# Designing a minibinder against proteinase inhibitor I78

The target is proteinase inhibitor I78 from sordariomyceta, possibly a single domain of it.

Target sequence: MPLIVPGLQNVDAQSSNANSQSSWEKQLMGKTLNTDGKTDELTFAVEDLPEVHRIIQPGQNVTRDTDENRLNVLLDGDGTVRNVYFG

Starting binder sequence: MLRIVDRLMRIYNEGSEKYRDFKEMWGPPIRKLRNDVIAMIMSGSHSSSRYRMLARRLKRVIKAFIYYFEMKGDVRNQRRAEELLREARMLL

The two are predicted to dock like this:
Amino acid sequence: MPLIVPGLQNVDAQSSNANSQSSWEKQLMGKTLNTDGKTDELTFAVEDLPEVHRIIQPGQNVTRDTDENRLNVLLDGDGTVRNVYFG
Amino acid sequence: MLRIVDRLMRIYNEGSEKYRDFKEMWGPPIRKLRNDVIAMIMSGSHSSSRYRMLARRLKRVIKAFIYYFEMKGDVRNQRRAEELLREARMLL
């Protein structure tokens, strides 16, 4: 009961699932990824991604398998995060 | 820079009228960005590192708008944001 407040739920009704995705969207959208280990306001370090993730390059074919716990990070041709989604 | 931020605010306002989650995602960051740009201008400080950091933040938000509107199929706002990004890239 103390962890779930009905009034709070109404304010954030979509936020528990959307908070994970929308939180990652806020942190990642418009940044470039780097593999040398530093996150700043303009780049996001791959090591800071959730343990279960997939980075999708432009033109890369992805398998049809799905995983609700996997964060998919879709890049544009400049290496900038274009979209993020779980699946 | 402030002119570009003001145009970005106009795109934000239209997106916020059309998409509820857009307002939640981007309202606080864009207001902070605008306030930080105004503070730089009002202080008279023209540090090149501060200017470049704000320009990078601006471009990040614009790219995020482009991709959000692409996902929603909002071609008009996507194109407005794409043009604004081209202008913002000249801030280097």
């Amino acid at each position: 009961m103390p962890l779930i407040v009905p009034g709070l739920q109404n304010v954030d009704a979509q936020s528990s699932n959307a908070n994970s995705q929308s939180s990652w969207e806020k942190q990642l959208m418009g940044k470039t990824l780097n593999t040398d280990g530093k996150t700043d306001e303009l780049t996001f370090a791959v090591e800071d991604l959730p343990e279960v993730h997939r980075i999708i390059q432009p033109g890369q074919n992805v398998t049809r398998d799905t995983d609700e716990n996997r964060l998919n990070v879709l890049l544009d041709g400049d290496g900038t995060v274009r979209n993020v989604y779980f699946g | 820079m402030l002119r570009i931020v003001d145009r970005l605010m106009r795109i934000y306002n239209e997106g916020s009228e059309k998409y509820r989650d857009f307002k939640e995602m981007w309202g606080p960051p864009i207001r902070k960005l605008r306030n930080d740009v105004i503070a730089m201008i009002m202080s008279g400080s023209h540090s090149s590192s501060r200017y470049r950091m704000l320009a990078r933040r601006l471009k990040r938000v614009i790219k995020a708008f482009i991709y959000y509107f692409e996902m929603k199929g909002d071609v008009r706002n996507q194109r407005r944001a794409e043009e604004l990004l081209r202008e913002a890239r000249m801030l280097l």

Every structure and binding outcome here is a computed prediction, with no experimental measurement behind it.

## Helix 3 and its target partners

Step 1. Estimate whether changing R to M at position 56 of the binder improves, impairs or maintains binding.

Prediction: It likely maintains binding. R56, on helix 3, rests against target L42, whereas methionine finds no lasting partner. That contact appears dispensable. The starting design remains the baseline, the best design so far, on which each new mutation is made.

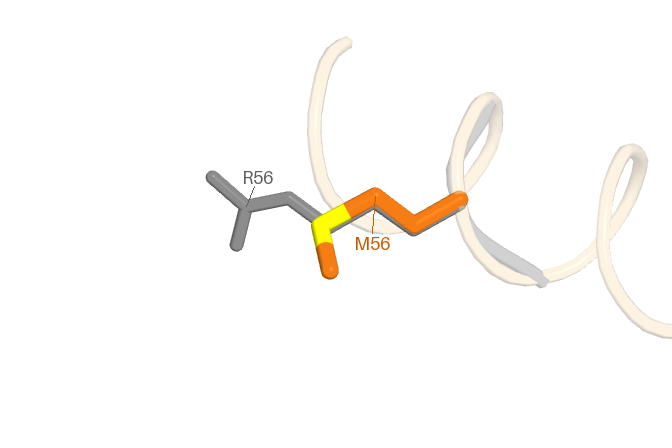
R to M at position 56, with the old side chain gray and the new one orange; target residues, blue in close-ups, are too distant to appear here. Here and below, any dashes link polar atoms that lie close in one sampled model; the text goes by what most predictions agree on, which may be fewer bonds.

Step 2. Does K to Q at position 63 improve complementarity with the target?

Prediction: No, modelled binding worsens. K63 forms a salt bridge with target D76, and both touches and hydrogen-bonds to target T80. With glutamine, the binder cannot be placed reliably. Glutamine can still form hydrogen bonds, so the missing positive charge is a plausible cause.

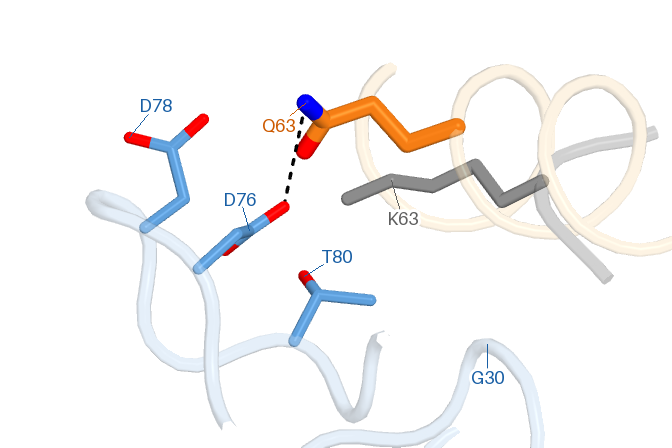
K to Q at position 63, with target G30, D76, D78 and T80.

Step 3. Could you assess whether R to F at position 56 makes a better or a worse binder?

Prediction: Neither; computed binding stays comparable. Phenylalanine, like methionine, fails to keep a steady hold on target L42. Binder R60 now reaches that leucine, while binder K63 loses its hydrogen bond to target T80. Position 56 seems tolerant, and the baseline keeps its arginine.

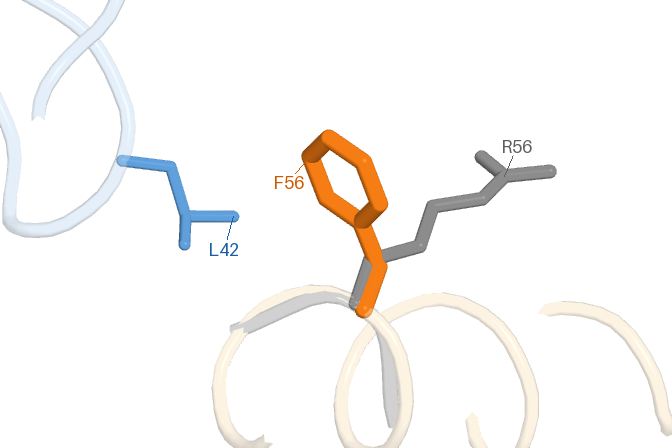
R to F at position 56, with target L42.

Step 4. How is binding affected by K to E at position 63?

Prediction: Negatively, in the model. The lysine pairs with target D76, but the glutamate variant has no dependable bound arrangement. An acid would be expected to repel that aspartate. Together with the glutamine result, this suggests that the baseline benefits from a positive charge here.

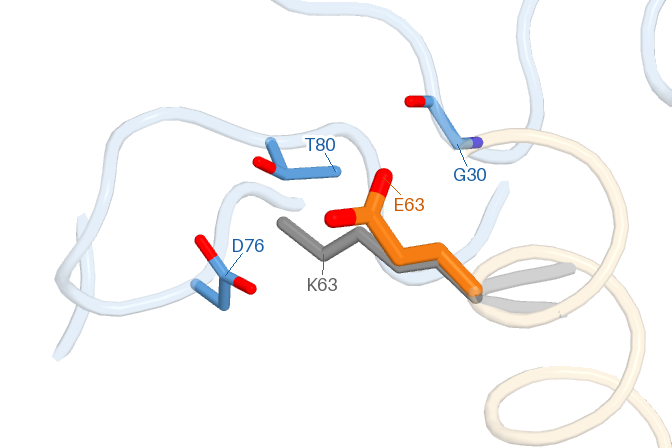
K to E at position 63, with target G30, D76 and T80.

Step 5. Is Y to S at position 67 likely to improve, impair or maintain binding?

Prediction: It likely impairs binding. Y67 hydrogen-bonds to target D76 and lies against both D76 and R82. With serine, the binder's placement becomes uncertain. Serine retains a hydroxyl, but probably lacks the reach and packing surface that the ring provides.

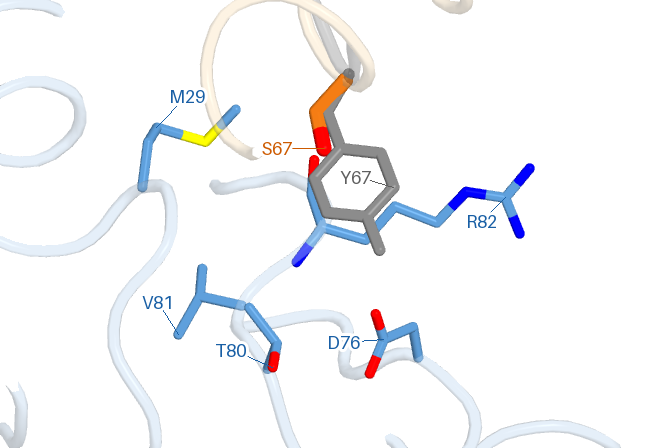
Y to S at position 67, with target residues including D76, T80 and R82.

Step 6. Does A to H at position 64 improve the fit at the interface?

Prediction: No, binding is expected to worsen. The methyl group of A64 sits against target M29, and the histidine variant yields no trustworthy complex. Helix 3 may pass too close to the target here to accommodate a ring.

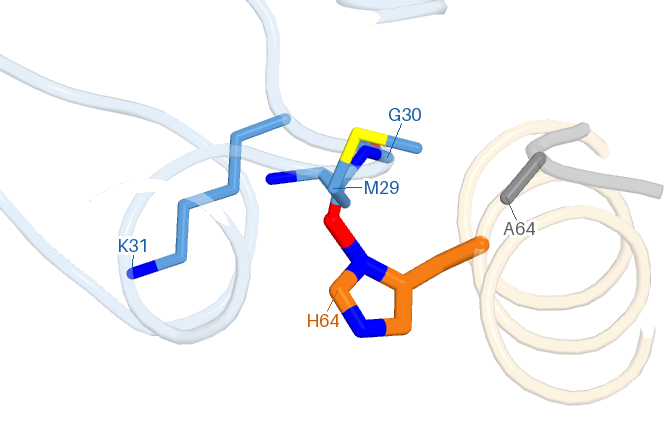
A to H at position 64, with target M29, G30 and K31.

Step 7. Would A to R at position 64 give a better or a worse binder?

Prediction: A worse binder, as modelled. Replacing the alanine beside target M29 again leaves the complex poorly defined. Arginine is more flexible than histidine, but both are much larger than alanine, which points to crowding as a shared problem.

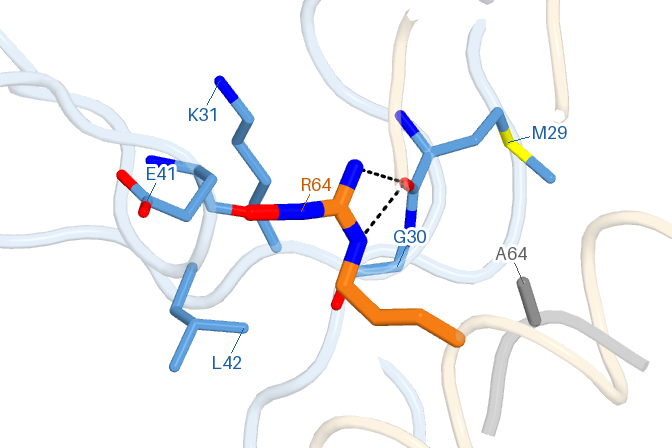
A to R at position 64, with target M29, G30, K31, E41 and L42.

## Helix 2 and the surrounding helices

Step 8. How does binding respond to P to V at position 29?

Prediction: Positively, in the model. Binder P29, on helix 2, has no persistent target contact, while valine settles against target E41. Binder R60 also gains hydrogen bonds to target T32 and the backbone of L42, and packs against that leucine. Proline disrupts helical hydrogen bonding, so removing it may help alongside the new contact. V29 joins the baseline.

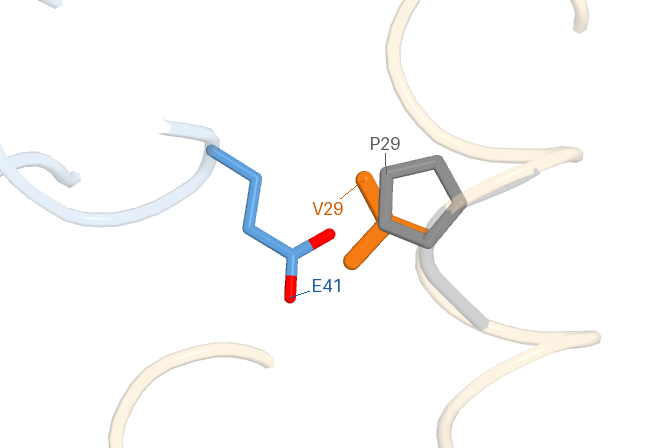
P to V at position 29, with target E41.

Step 9. Estimate whether V to I at position 5 improves, impairs or maintains binding.

Prediction: It likely maintains binding. Neither side chain at this helix 1 position makes a steady contact with the target, so one extra carbon probably matters little. The mutation is not kept.

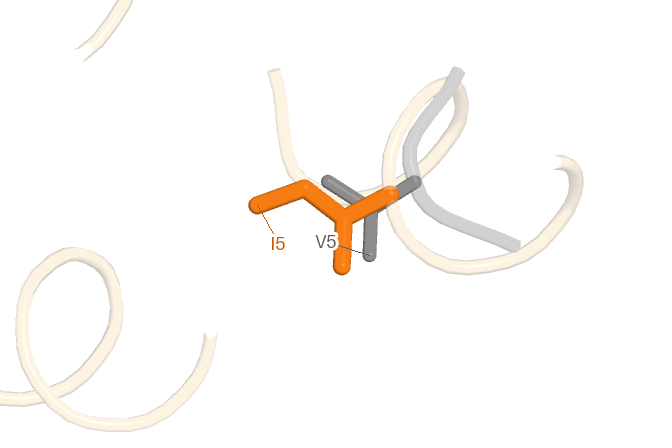
V to I at position 5, with no target residue near enough to show.

Step 10. Does Y to E at position 68 improve complementarity with the target?

Prediction: No, computed binding becomes far worse. Y68, on helix 3, only grazes target M29, yet the glutamate variant cannot be positioned with confidence. So light a contact does not explain so large a loss. The ring may support the binder's fold, or a charge may be unwelcome beside the nonpolar methionine.

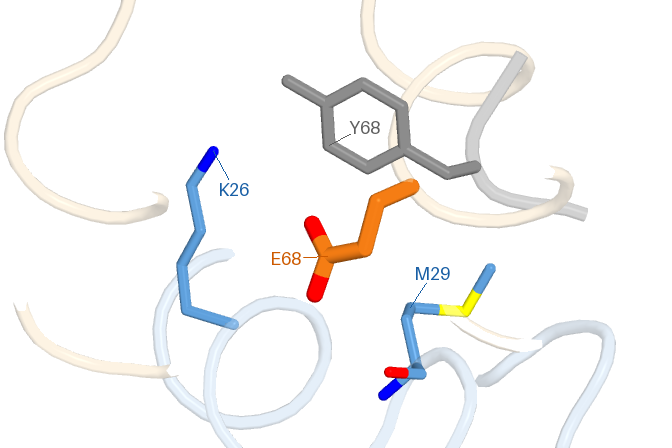
Y to E at position 68, with target K26 and M29.

Step 11. Could you judge whether W to V at position 26 makes a better or a worse binder?

Prediction: A worse binder, by computation. Binder W26, on helix 2, brushes target M29. Valine makes no lasting contact, and binder M71 also loses its packing against M29. The large indole may help organize the nonpolar surface that receives this target methionine.

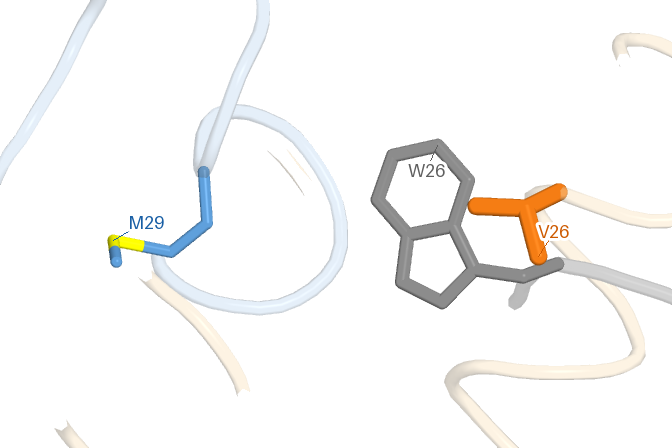
W to V at position 26, with target M29.

Step 12. How is binding affected by Y to W at position 67?

Prediction: Very negatively, in the model. In this baseline, Y67 hydrogen-bonds to target D76 and nestles against D76, T80 and R82. Tryptophan leaves no reliable binding geometry. Since both the smaller serine and this larger aromatic fare worse, the site appears to favor tyrosine's particular shape and hydroxyl position.

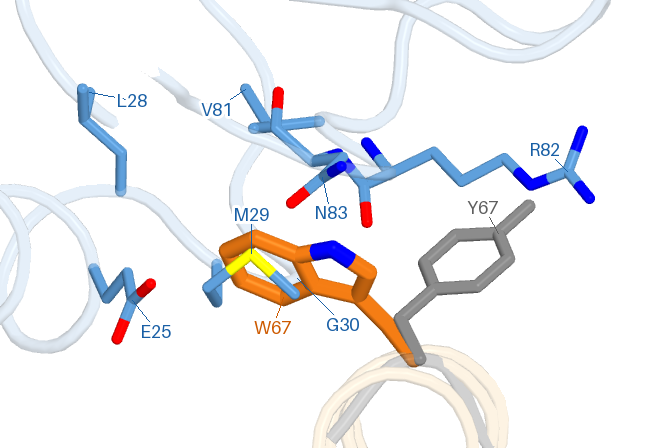
Y to W at position 67, with target residues including M29, V81, R82 and N83.

Step 13. Should D to Q at position 21 improve, impair or maintain binding?

Prediction: It likely impairs binding. Both side chains at this helix 2 position lie against target K26, so the contacts do not explain the difference. One possibility is that aspartate offers the lysine an electrostatic attraction that neutral glutamine cannot.

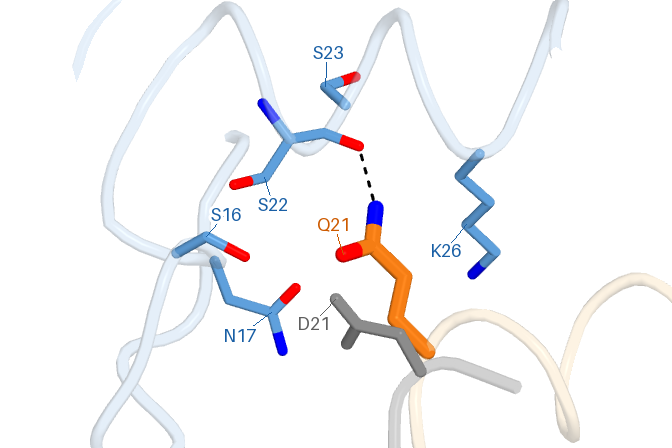
D to Q at position 21, with target residues including S22, S23 and K26.

## Around the target's S22 to G30 stretch

Step 14. Does A to W at position 64 improve the fit against the target?

Prediction: No, modelled binding worsens greatly. A64 now sits against target G30, and with tryptophan no convincing complex emerges. Alanine facing glycine allows two backbones to approach closely. Tryptophan probably obstructs that approach, consistent with the histidine and arginine results.

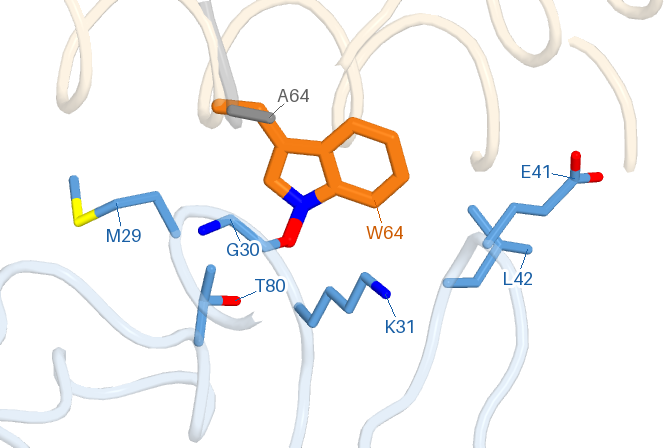
A to W at position 64, with target residues including M29, G30 and K31.

Step 15. Would M to N at position 25 turn this into a better or a worse binder?

Prediction: A better binder, as computed. Binder M25, on helix 2, leans on target K26. Asparagine keeps that contact and adds hydrogen bonds to the side chain and backbone of target S22, suggesting that a short amide suits this polar spot.

The binder also shifts. Its W26 meets target K26, its R56 meets target L42, and its D21 comes near the similarly charged target E25. Binder V29 leaves target E41, and binder R60 loses its hydrogen bonds to target T32 and L42. The gain may therefore reflect the whole rearrangement. N25 joins V29 in the baseline.

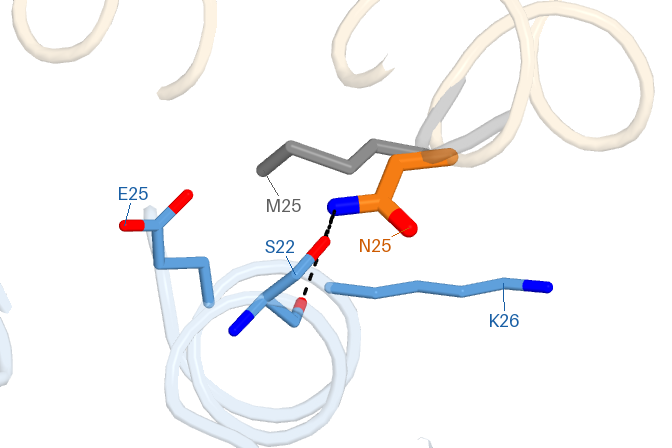
M to N at position 25, with target S22, E25 and K26.

## Along helix 3, from target N83 to E41

Step 16. How does M to N at position 71 affect binding?

Prediction: Positively, in the model. M71 makes only glancing contact with target E25 and N83. Asparagine fits against N83 and hydrogen-bonds both to it and to the backbone of target R82. An amide can donate and accept hydrogen bonds, which probably serves this polar patch better than methionine does. N71 is carried forward.

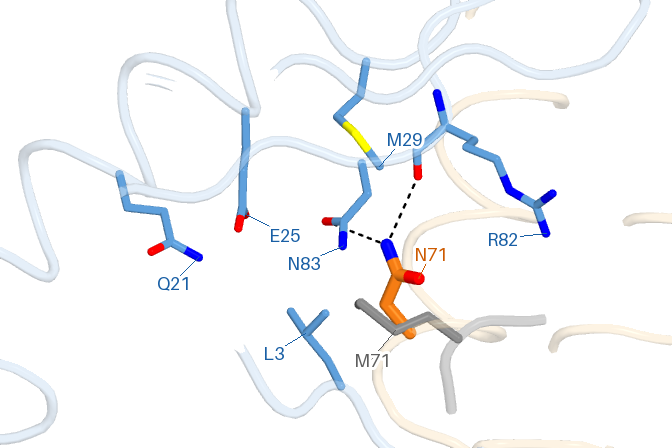
M to N at position 71, with target residues including E25, R82 and N83.

Step 17. Estimate whether R to K at position 60 improves, impairs or maintains binding.

Prediction: It likely impairs binding severely. R60 hydrogen-bonds to the backbone of target K26 and M29 and lies along G30 and K31, despite sharing K31's charge. Lysine instead bonds to target T32 and touches L42. Binder N25 loses its bonds to target S22, and binder W26 parts from target K26.

Binder K63 gains salt bridges to target D76 and D78 and a hydrogen bond to T80, but these evidently do not compensate. Because the mutation preserves charge, arginine's branched array of hydrogen-bond donors seems to be what matters.

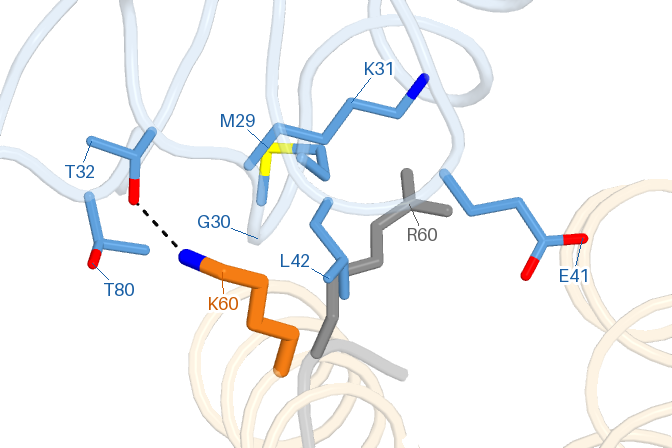
R to K at position 60, with target residues including M29, G30, K31, T32 and L42.

Step 18. Does R to A at position 57 improve complementarity at the interface?

Prediction: No, binding is expected to be much worse. R57 rests against target E41 and L42, and with alanine the binder's placement is unresolved. The starting design's salt bridge to E41 is already absent from this baseline, so lost packing against the loop is a plausible cause, perhaps along with weaker charge attraction.

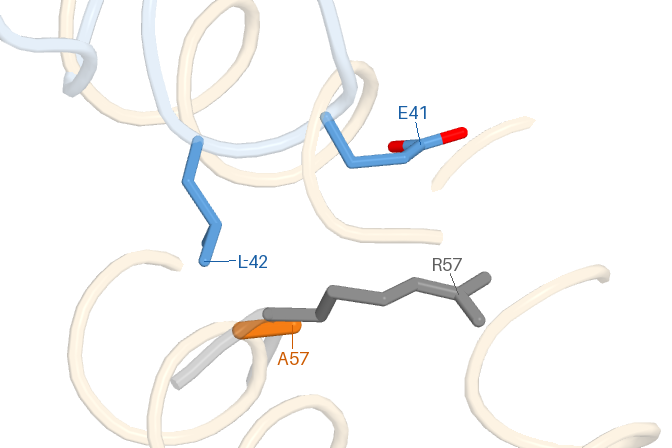
R to A at position 57, with target E41 and L42.

## The whole interface

The best design combines P to V at position 29, M to N at position 25 and M to N at position 71. It is predicted to bind far better than the starting design, with a confidently modelled interface.

Final binder sequence: MLRIVDRLMRIYNEGSEKYRDFKENWGPVIRKLRNDVIAMIMSGSHSSSRYRMLARRLKRVIKAFIYYFENKGDVRNQRRAEELLREARMLL

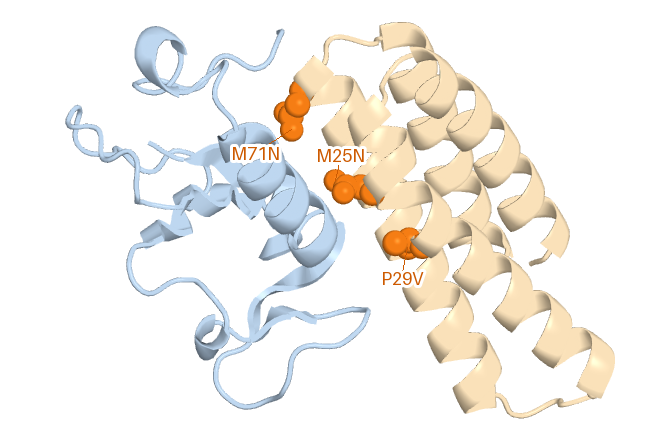
The final complex, with the target pale blue, the binder pale orange and side chains that differ from the start as orange spheres.

The predictions favor a binder anchored through helix 3. They call for arginine at position 60 to engage the backbone of target K26 and M29, small alanine at 64 beside target M29 and G30, and tyrosine at 67 against target D76 and R82. A long arginine at 57 covers target E41 and L42. Binder E70 forms a salt bridge with target R82, though its contribution is untested.

At the polar patches, the predictions favor asparagine over methionine, at position 25 for target S22 and at 71 for target R82 and N83. They also favor retaining binder W26, Y68 and D21. Valine at 29 and lysine at 63 are preferred where tested, although neither holds a steady contact in the final complex. Positions 5 and 56 tolerate the substitutions tried.

The changes to avoid, by these predictions, are added bulk at 64, serine or tryptophan at 67, loss of the aromatic at 26 or 68, loss of the existing charge at 21 or 63, truncation at 57, and even the conservative exchange of arginine for lysine at 60.